# Mutating a nanobody against a MORN repeat protein

The target was a MORN repeat protein from Rhodobacterales.

Target sequence: MRHFLCAAVAAFAATPLWAGELASGDEITSTISGNTVQGSMADGSAYTEFYDTDGTIKGADYTGAWRVEDDQMCFDYGEEENCWGVAIDGESVTWMNGDTADGTGTVVSGNPNEF

Starting nanobody, numbered sequentially along the chain: QVQLQESGGGLVQAGGSLRLSCAASGRTISDYATGWYRQAPGKEREFVATIYLRGTTFYADSVKGRFTISRDNAKNTVYLQMNSLKPEDTAVYYCAAFQLRGGPGVDLSYSGIDYWGQGTQVTVSS

Structure prediction before any mutation:
Amino acid sequence: MRHFLCAAVAAFAATPLWAGELASGDEITSTISGNTVQGSMADGSAYTEFYDTDGTIKGADYTGAWRVEDDQMCFDYGEEENCWGVAIDGESVTWMNGDTADGTGTVVSGNPNEF
Amino acid sequence: QVQLQESGGGLVQAGGSLRLSCAASGRTISDYATGWYRQAPGKEREFVATIYLRGTTFYADSVKGRFTISRDNAKNTVYLQMNSLKPEDTAVYYCAAFQLRGGPGVDLSYSGIDYWGQGTQVTVSS
């Protein structure tokens, strides 16, 4: 297999901080809406959130609102709204703040945590 | 840095009320999300209530409708009004402060907290 010859050592362990194209707003919506993302941010904090089709964010002990605008996903937990570019590679997402990758996540179908 | 000091704990009968206070020093509490956590014997510290910089509040399901978090920025103090207390509310209550990331996610777990108070004991007798 080609990948075992190249990837382990020659890739220098780290994929580029950023290798993919930013998703369009439509790609963000189709990937995120009605699904759960579980991941971590660059500061090490973990999260799991269900993004309901009505624009609601549901977490274990909190709610918020999400929307897509200008090819960004925006998050509002009752304070400031903050928007992120999104890179999507299969079920993997990366939250982009300009050229900086600020977090990652894995998309899981539906609302398995029943938030 | 923020220093947090709780007060107002004590012994109360089931159905009673207590008001906890958390006085902050070092920096203004309005620069932080703040909240209350509790730890019963033999259990992990768990989320109770939080209040965000602009006043948005979140509560654990077990306390919704009974507990109210509030903040007085002039006194640099956060309060937890606890009504209709139950024996299962018996715990050490900790004041906590953390900075918001703006999303994705809100980490209300005890591992996401930047600053802790010393704790105040609440005991609810049956």

All structures and binding effects described here came from computation, not measurement.

## 1. R101→T

The mutation R101→T in the binder's CDR3 was predicted to be unfavorable for binding. In the parent, here the starting nanobody, R101 lay against target M41, formed a salt bridge with target D43 and hydrogen-bonded to target S45. The candidate could not be placed reliably on the target. Threonine is short and uncharged, so the loss of both reach and charge was a likely cause. R101 was retained.

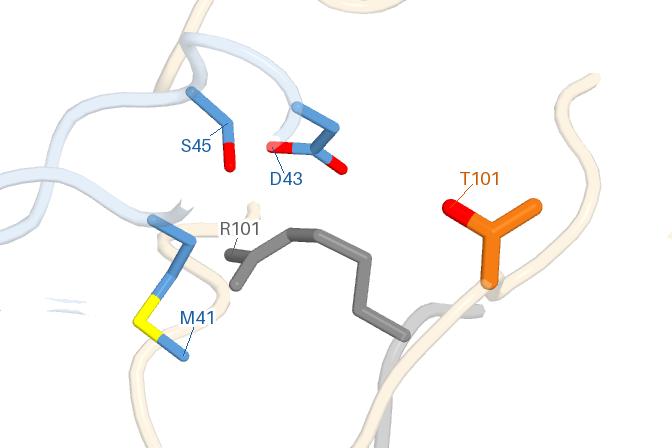
R101→T superimposed on the parent's pose, with the old side chain in gray, the new one in orange and target M41, D43 and S45 in blue. Each close-up shows one of several predicted models, with close polar atoms joined by dashes; some don't hold up in repeat predictions, and the text doesn't count them.

## 2. G103→M

Modelling indicated that if G103→M were made in CDR3, binding would probably be severely compromised. Binder G103 only grazed target M41, Y77 and W84, yet the methionine candidate had no dependable binding geometry. A glycine with little contact can still matter, perhaps because it permits backbone angles that other residues resist. The mutation was dropped.

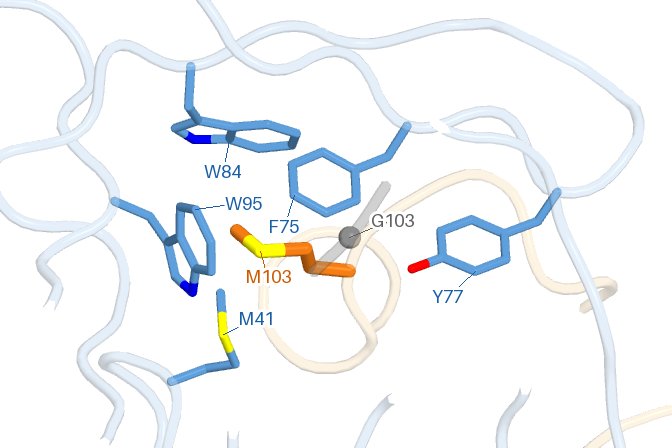
G103→M with target M41, F75, Y77, W84 and W95.

## 3. L53→R

For the L53→R candidate, the predicted strength of binding shrank. In the parent's CDR2, L53 hydrogen-bonded through its backbone to target E79. Arginine could in principle keep that bond and complement the acidic side chain, but no convincing complex emerged in this background. The contacts did not explain the result, and the parent was unchanged.

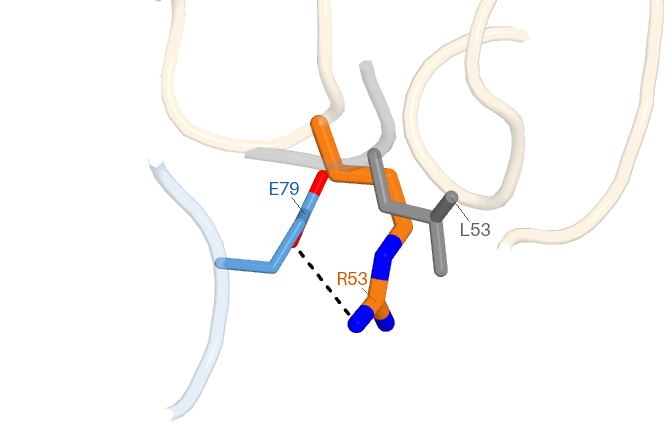
L53→R beside target E79.

## 4. G103→L

With G103→L, the computed affinity for the target fell sharply. The glycine's light contact with target M41, Y77 and W84 gave way to an uncertain placement of the binder. Leucine might seem suited to such hydrophobic neighbors, but the result suggested that compactness or backbone freedom mattered more here. Glycine stayed.

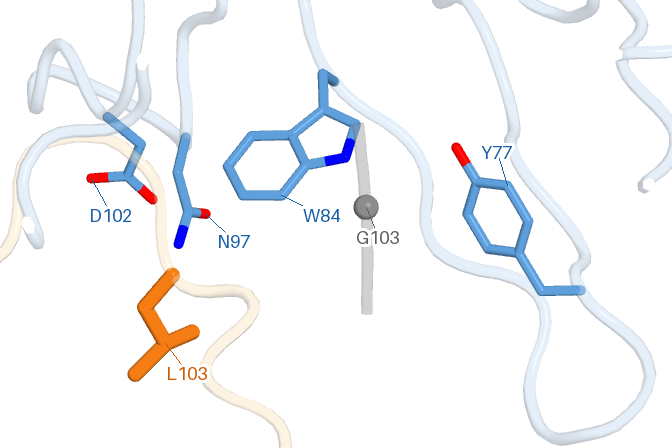
G103→L overlaid on the parent's pose, with target Y77, W84, N97 and D102.

## 5. G103→D

G103→D, when placed in the parent, shifted predicted binding very unfavorably. No trustworthy structure showed where the aspartate went. It may have restricted the loop as other replacements for glycine would, with the added cost of a charge near target M41, Y77 and W84. This candidate was also set aside.

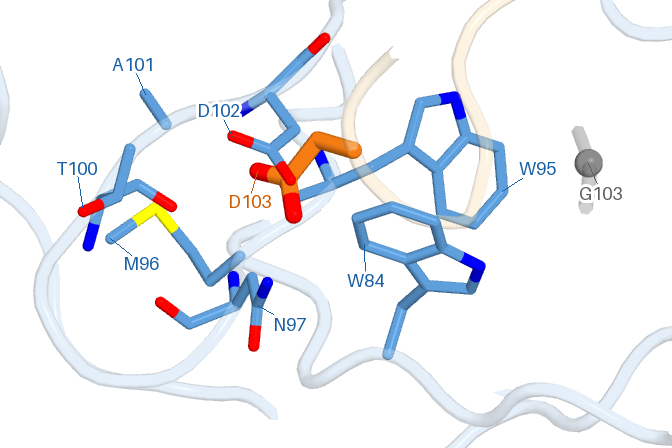
G103→D overlaid on the parent's pose, with target residues including W84, W95, N97 and D102.

## 6. P104→V

P104→V greatly weakened the modelled affinity. In the parent's CDR3, P104 nestled against target M41, F75, W84 and W95, a largely aromatic cluster on the strands. Proline's ring fits well against aromatic faces and also constrains the backbone. The valine candidate lacked a well-defined bound position, which suggested that hydrophobicity alone could not replace that shape. P104 was kept.

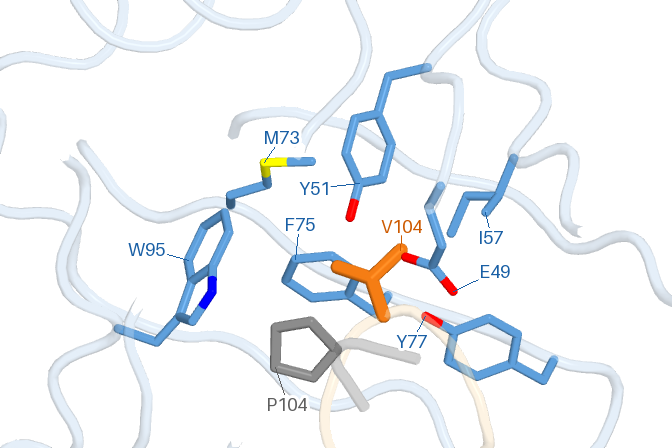
P104→V superimposed on the parent's pose, with target residues including E49, F75, Y77 and W95.

## 7. Y52→L

The predicted effect of Y52→L in CDR2 was highly favorable for binding. Both the old tyrosine and the new leucine rested against target E79. Elsewhere, binder F58 gained contact with target T63, while binder R54 lost its salt bridge to target E80. The smaller leucine may have let CDR2 settle more comfortably against the target loop, although these contacts did not account for so large a gain. This candidate became the parent.

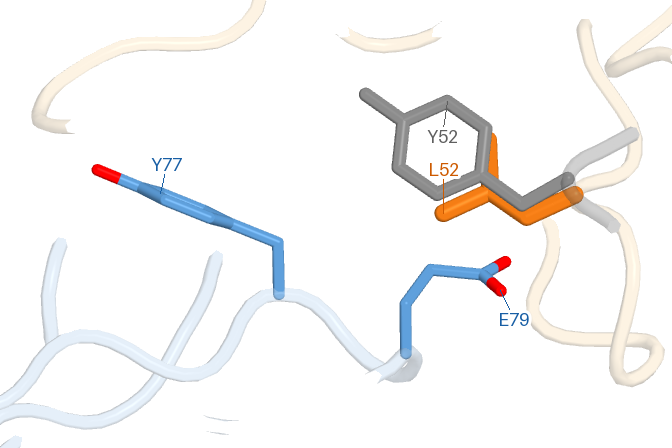
Y52→L beside target Y77 and E79.

## 8. D107→K

Had D107→K been added to the new parent, binding would, by prediction, have been badly compromised. In CDR3, D107 touched target S45, whereas the lysine candidate could not be positioned with confidence. That modest contact did not explain the size of the loss, though reversing the charge and lengthening the side chain might have disturbed the loop. D107 remained.

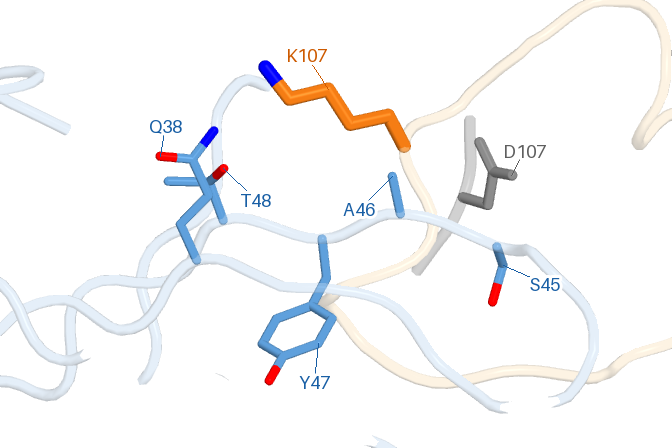
D107→K overlaid on the parent's pose, with target Q38, S45, A46, Y47 and T48.

## 9. V106→W

For the V106→W candidate, the expected strength of binding shrank markedly. Binder V106 sat against target Y62 and Y77 and made a backbone hydrogen bond to that same Y62. No reliable complex was obtained with tryptophan. Its large ring was probably too bulky to fit beside the tyrosines while leaving the backbone in place. The parent kept valine.

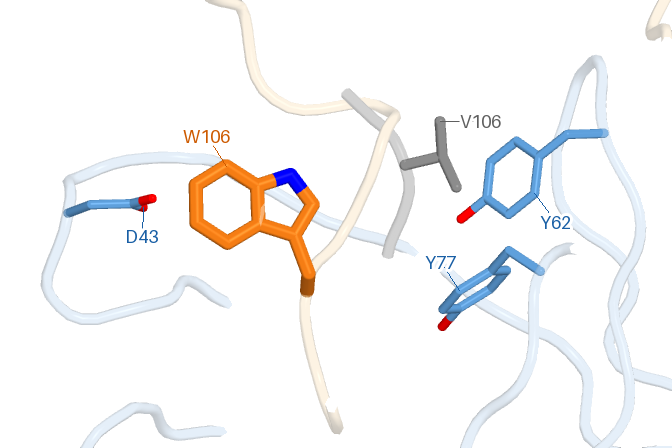
V106→W superimposed on the parent's pose, with target D43, Y62 and Y77.

## 10. F58→I

With F58→I in CDR2, the predicted affinity fell. Phenylalanine had reached target Y62 and T63, but isoleucine reached only Y62, and binder framework residue F47 lost contact with target D61. Binder L53 exchanged its backbone hydrogen bond to target E79 for a packing contact, while binder R54 gained a salt bridge to target D76 and contact with target G78.

The new interactions apparently did not repay the losses, which suggested that the broad aromatic ring helped to seat this side of the binder. F58 was retained.

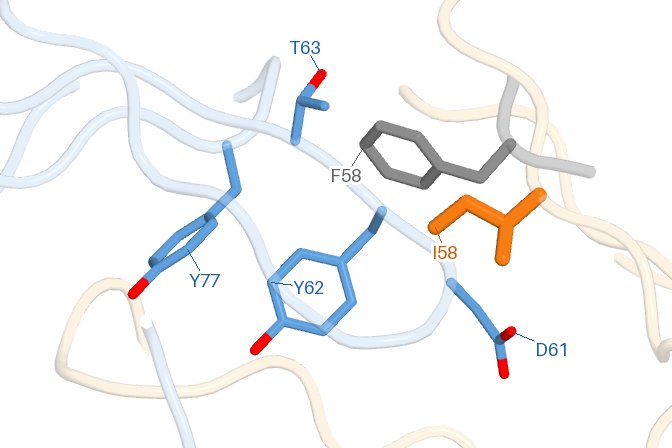
F58→I with target D61, Y62, T63 and Y77.

## 11. L100→G

Placed in the parent, L100→G caused a large unfavorable shift in computed binding. L100 of CDR3 had leaned on target E79, which CDR2 also contacted, and the glycine candidate had no clear binding mode. Removing the side chain presumably sacrificed that packing and made CDR3 more flexible. The mutation was not carried forward.

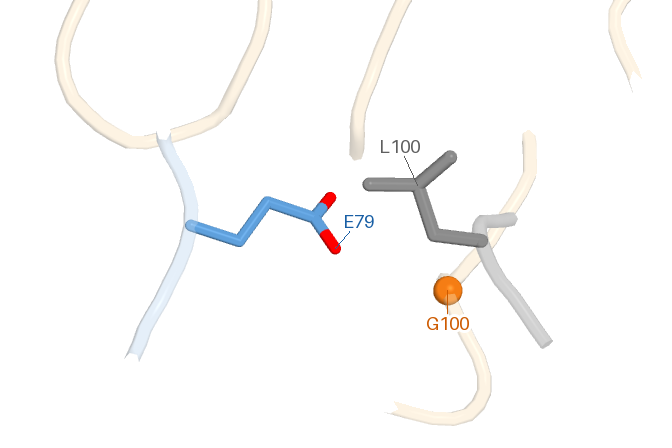
L100→G beside target E79.

## 12. G105→R

G105→R severely weakened the predicted affinity. The backbone of binder G105 hydrogen-bonded to target E49 and Y77, bringing CDR3 close to the target surface. Arginine might have paired with the glutamate, but its placement was unresolved. So close an approach probably left no room for a side chain, and the parent stood.

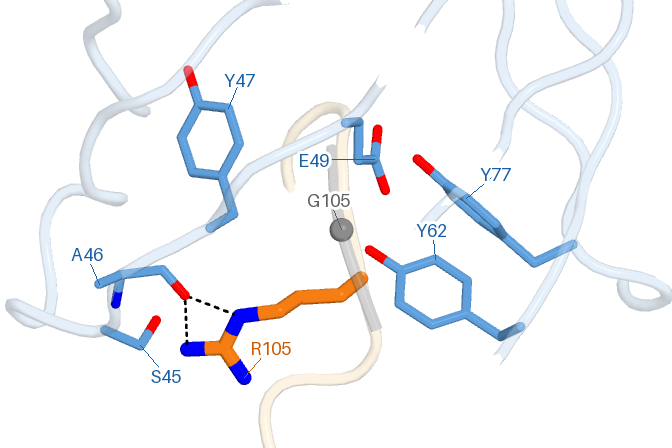
G105→R with target S45, A46, Y47, E49, Y62 and Y77.

## 13. G105→I

The modelled effect of G105→I was strongly unfavorable for binding. The candidate gave no credible complex in which to check the backbone bonds to target E49 and Y77. Because isoleucine is uncharged, the result pointed to crowding or backbone restriction as the difficulty it shared with arginine. G105 was kept.

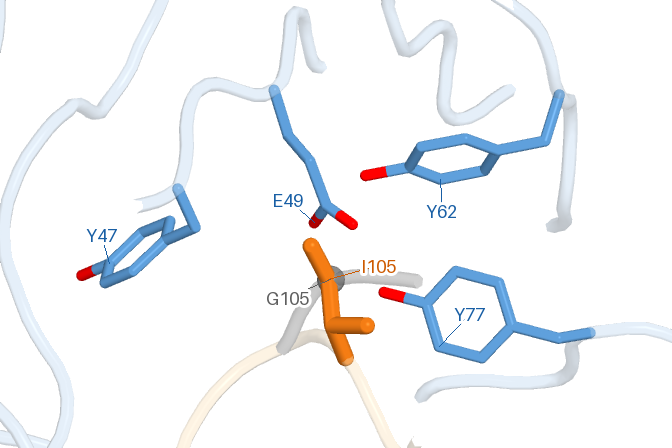
G105→I with target Y47, E49, Y62 and Y77.

## 14. L53→R

If L53→R were made in the parent now carrying L52, the prediction was that binding would improve. R53 preserved leucine's backbone hydrogen bond to target E79, packed against that residue, and formed salt bridges with target E79 and E80. A long, positive side chain plausibly suited this acidic loop well enough to outweigh a new close approach of like charges, binder D61 and target D61.

The same mutation had been unfavorable beside Y52, so its value depended on its neighbor, perhaps because tyrosine hindered the arrangement that arginine needed. The candidate with Y52→L + L53→R became the parent.

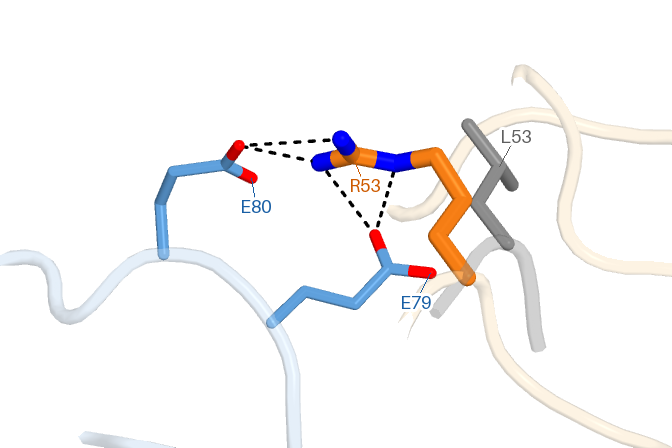
L53→R beside target E79 and E80.

## 15. G105→A

For the G105→A candidate, the computed strength of binding shrank drastically. Alanine adds only a methyl group, yet the binder could no longer be placed with any certainty. Together with the arginine and isoleucine results, this implied that the backbone bonds to target E49 and Y77 depended on glycine's small size or its backbone angles. The parent was unchanged.

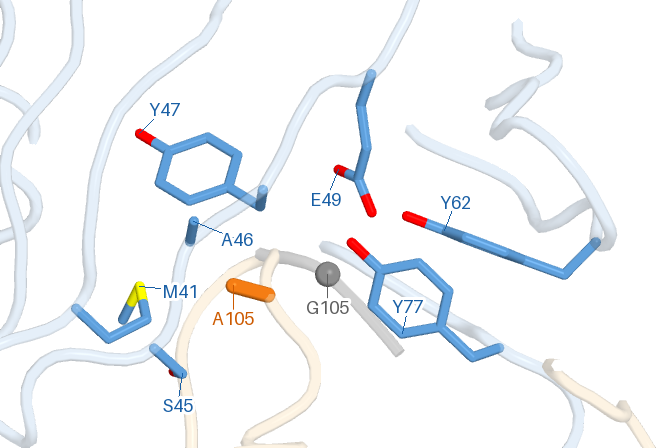
G105→A with target residues including Y47, E49, Y62 and Y77.

## 16. G102→P

With G102→P in CDR3, the predicted affinity rose. Glycine had merely brushed target N82 and W84, whereas proline packed against both, and binder L108 gained contact with target D61. The ring probably filled available space and may have steadied the loop in its bound shape. Thus one glycine could be profitably replaced even though the adjacent one had resisted change. This candidate became the parent.

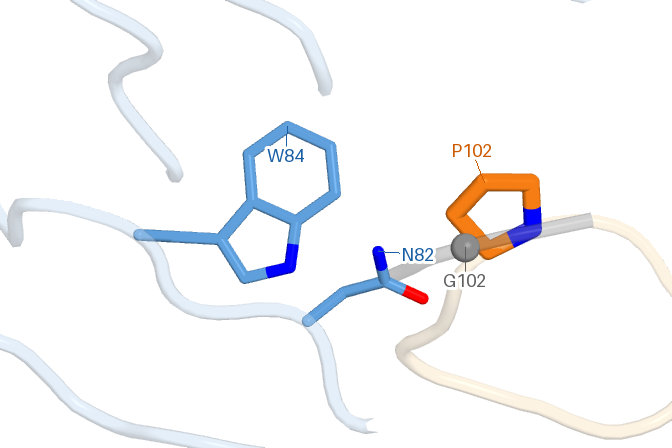
G102→P beside target N82 and W84.

## 17. G103→R

G103→R, introduced into this parent, shifted predicted binding unfavorably. Where glycine had made only glancing contact, arginine lay against target M41 and W84, formed a salt bridge with target D43 and hydrogen-bonded to target S45. However, binder P102 lost contact with target N82, and binder P104 with target Y47. The added interactions seemingly came at the expense of the flanking prolines' fit, and the mutation was not kept.

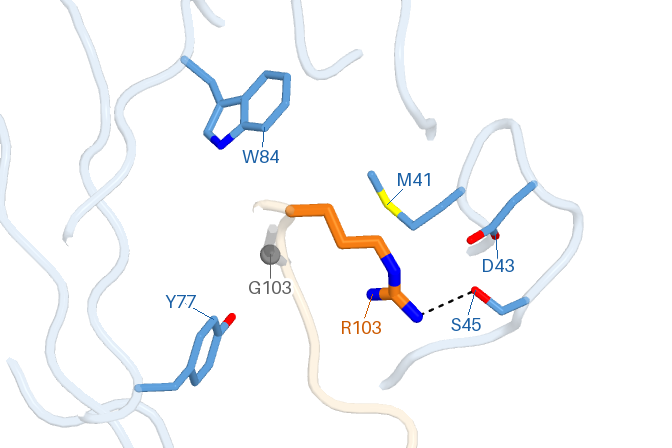
G103→R with target M41, D43, S45, Y77 and W84.

## What the target wants from a binder

The best candidate overall carried Y52→L + L53→R + G102→P. It had a confidently modelled interface and was predicted to bind far better than the starting nanobody.

Final sequence: QVQLQESGGGLVQAGGSLRLSCAASGRTISDYATGWYRQAPGKEREFVATILRRGTTFYADSVKGRFTISRDNAKNTVYLQMNSLKPEDTAVYYCAAFQLRPGPGVDLSYSGIDYWGQGTQVTVSS

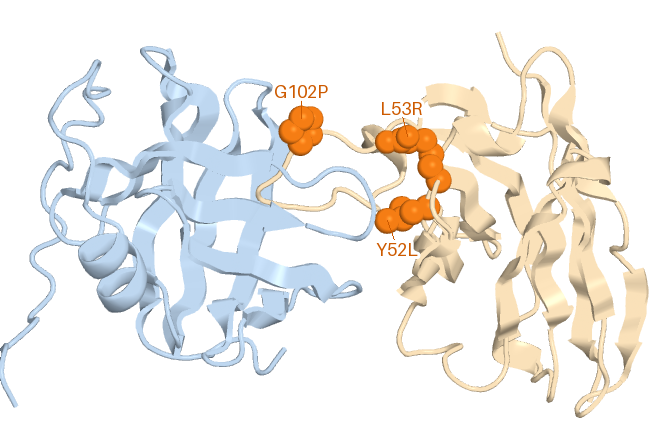
The whole final complex, with the target in pale blue, the binder in pale orange and the side chains that differ from the start as orange spheres.

The predictions favored a compact CDR3 segment against the target's aromatic surface. Binder P102 covered target N82 and W84, and binder P104 met target M41, Y47, F75, W84 and W95, with glycine preferred between the prolines. Binder G105 offered its backbone to target E49 and Y77, while the small hydrophobic V106 fitted against target Y62 and Y77. On either side, the models preferred the binder's long, positive R101 opposite target D43, and aspartate over lysine at binder position 107.

At the target's acidic E79–E80 loop, the predictions favored leucine at binder positions 52 and 100, and arginine at 53 once L52 was present. An aromatic ring at binder position 58 suited target Y62 and T63.

The changes to avoid in the binder, by these predictions, were adding side chains at 103 or 105, enlarging 106, replacing P104, reversing the charge at 107, and shortening 58, 100 or 101. New contacts appeared most useful when they preserved the fit of the residues around them.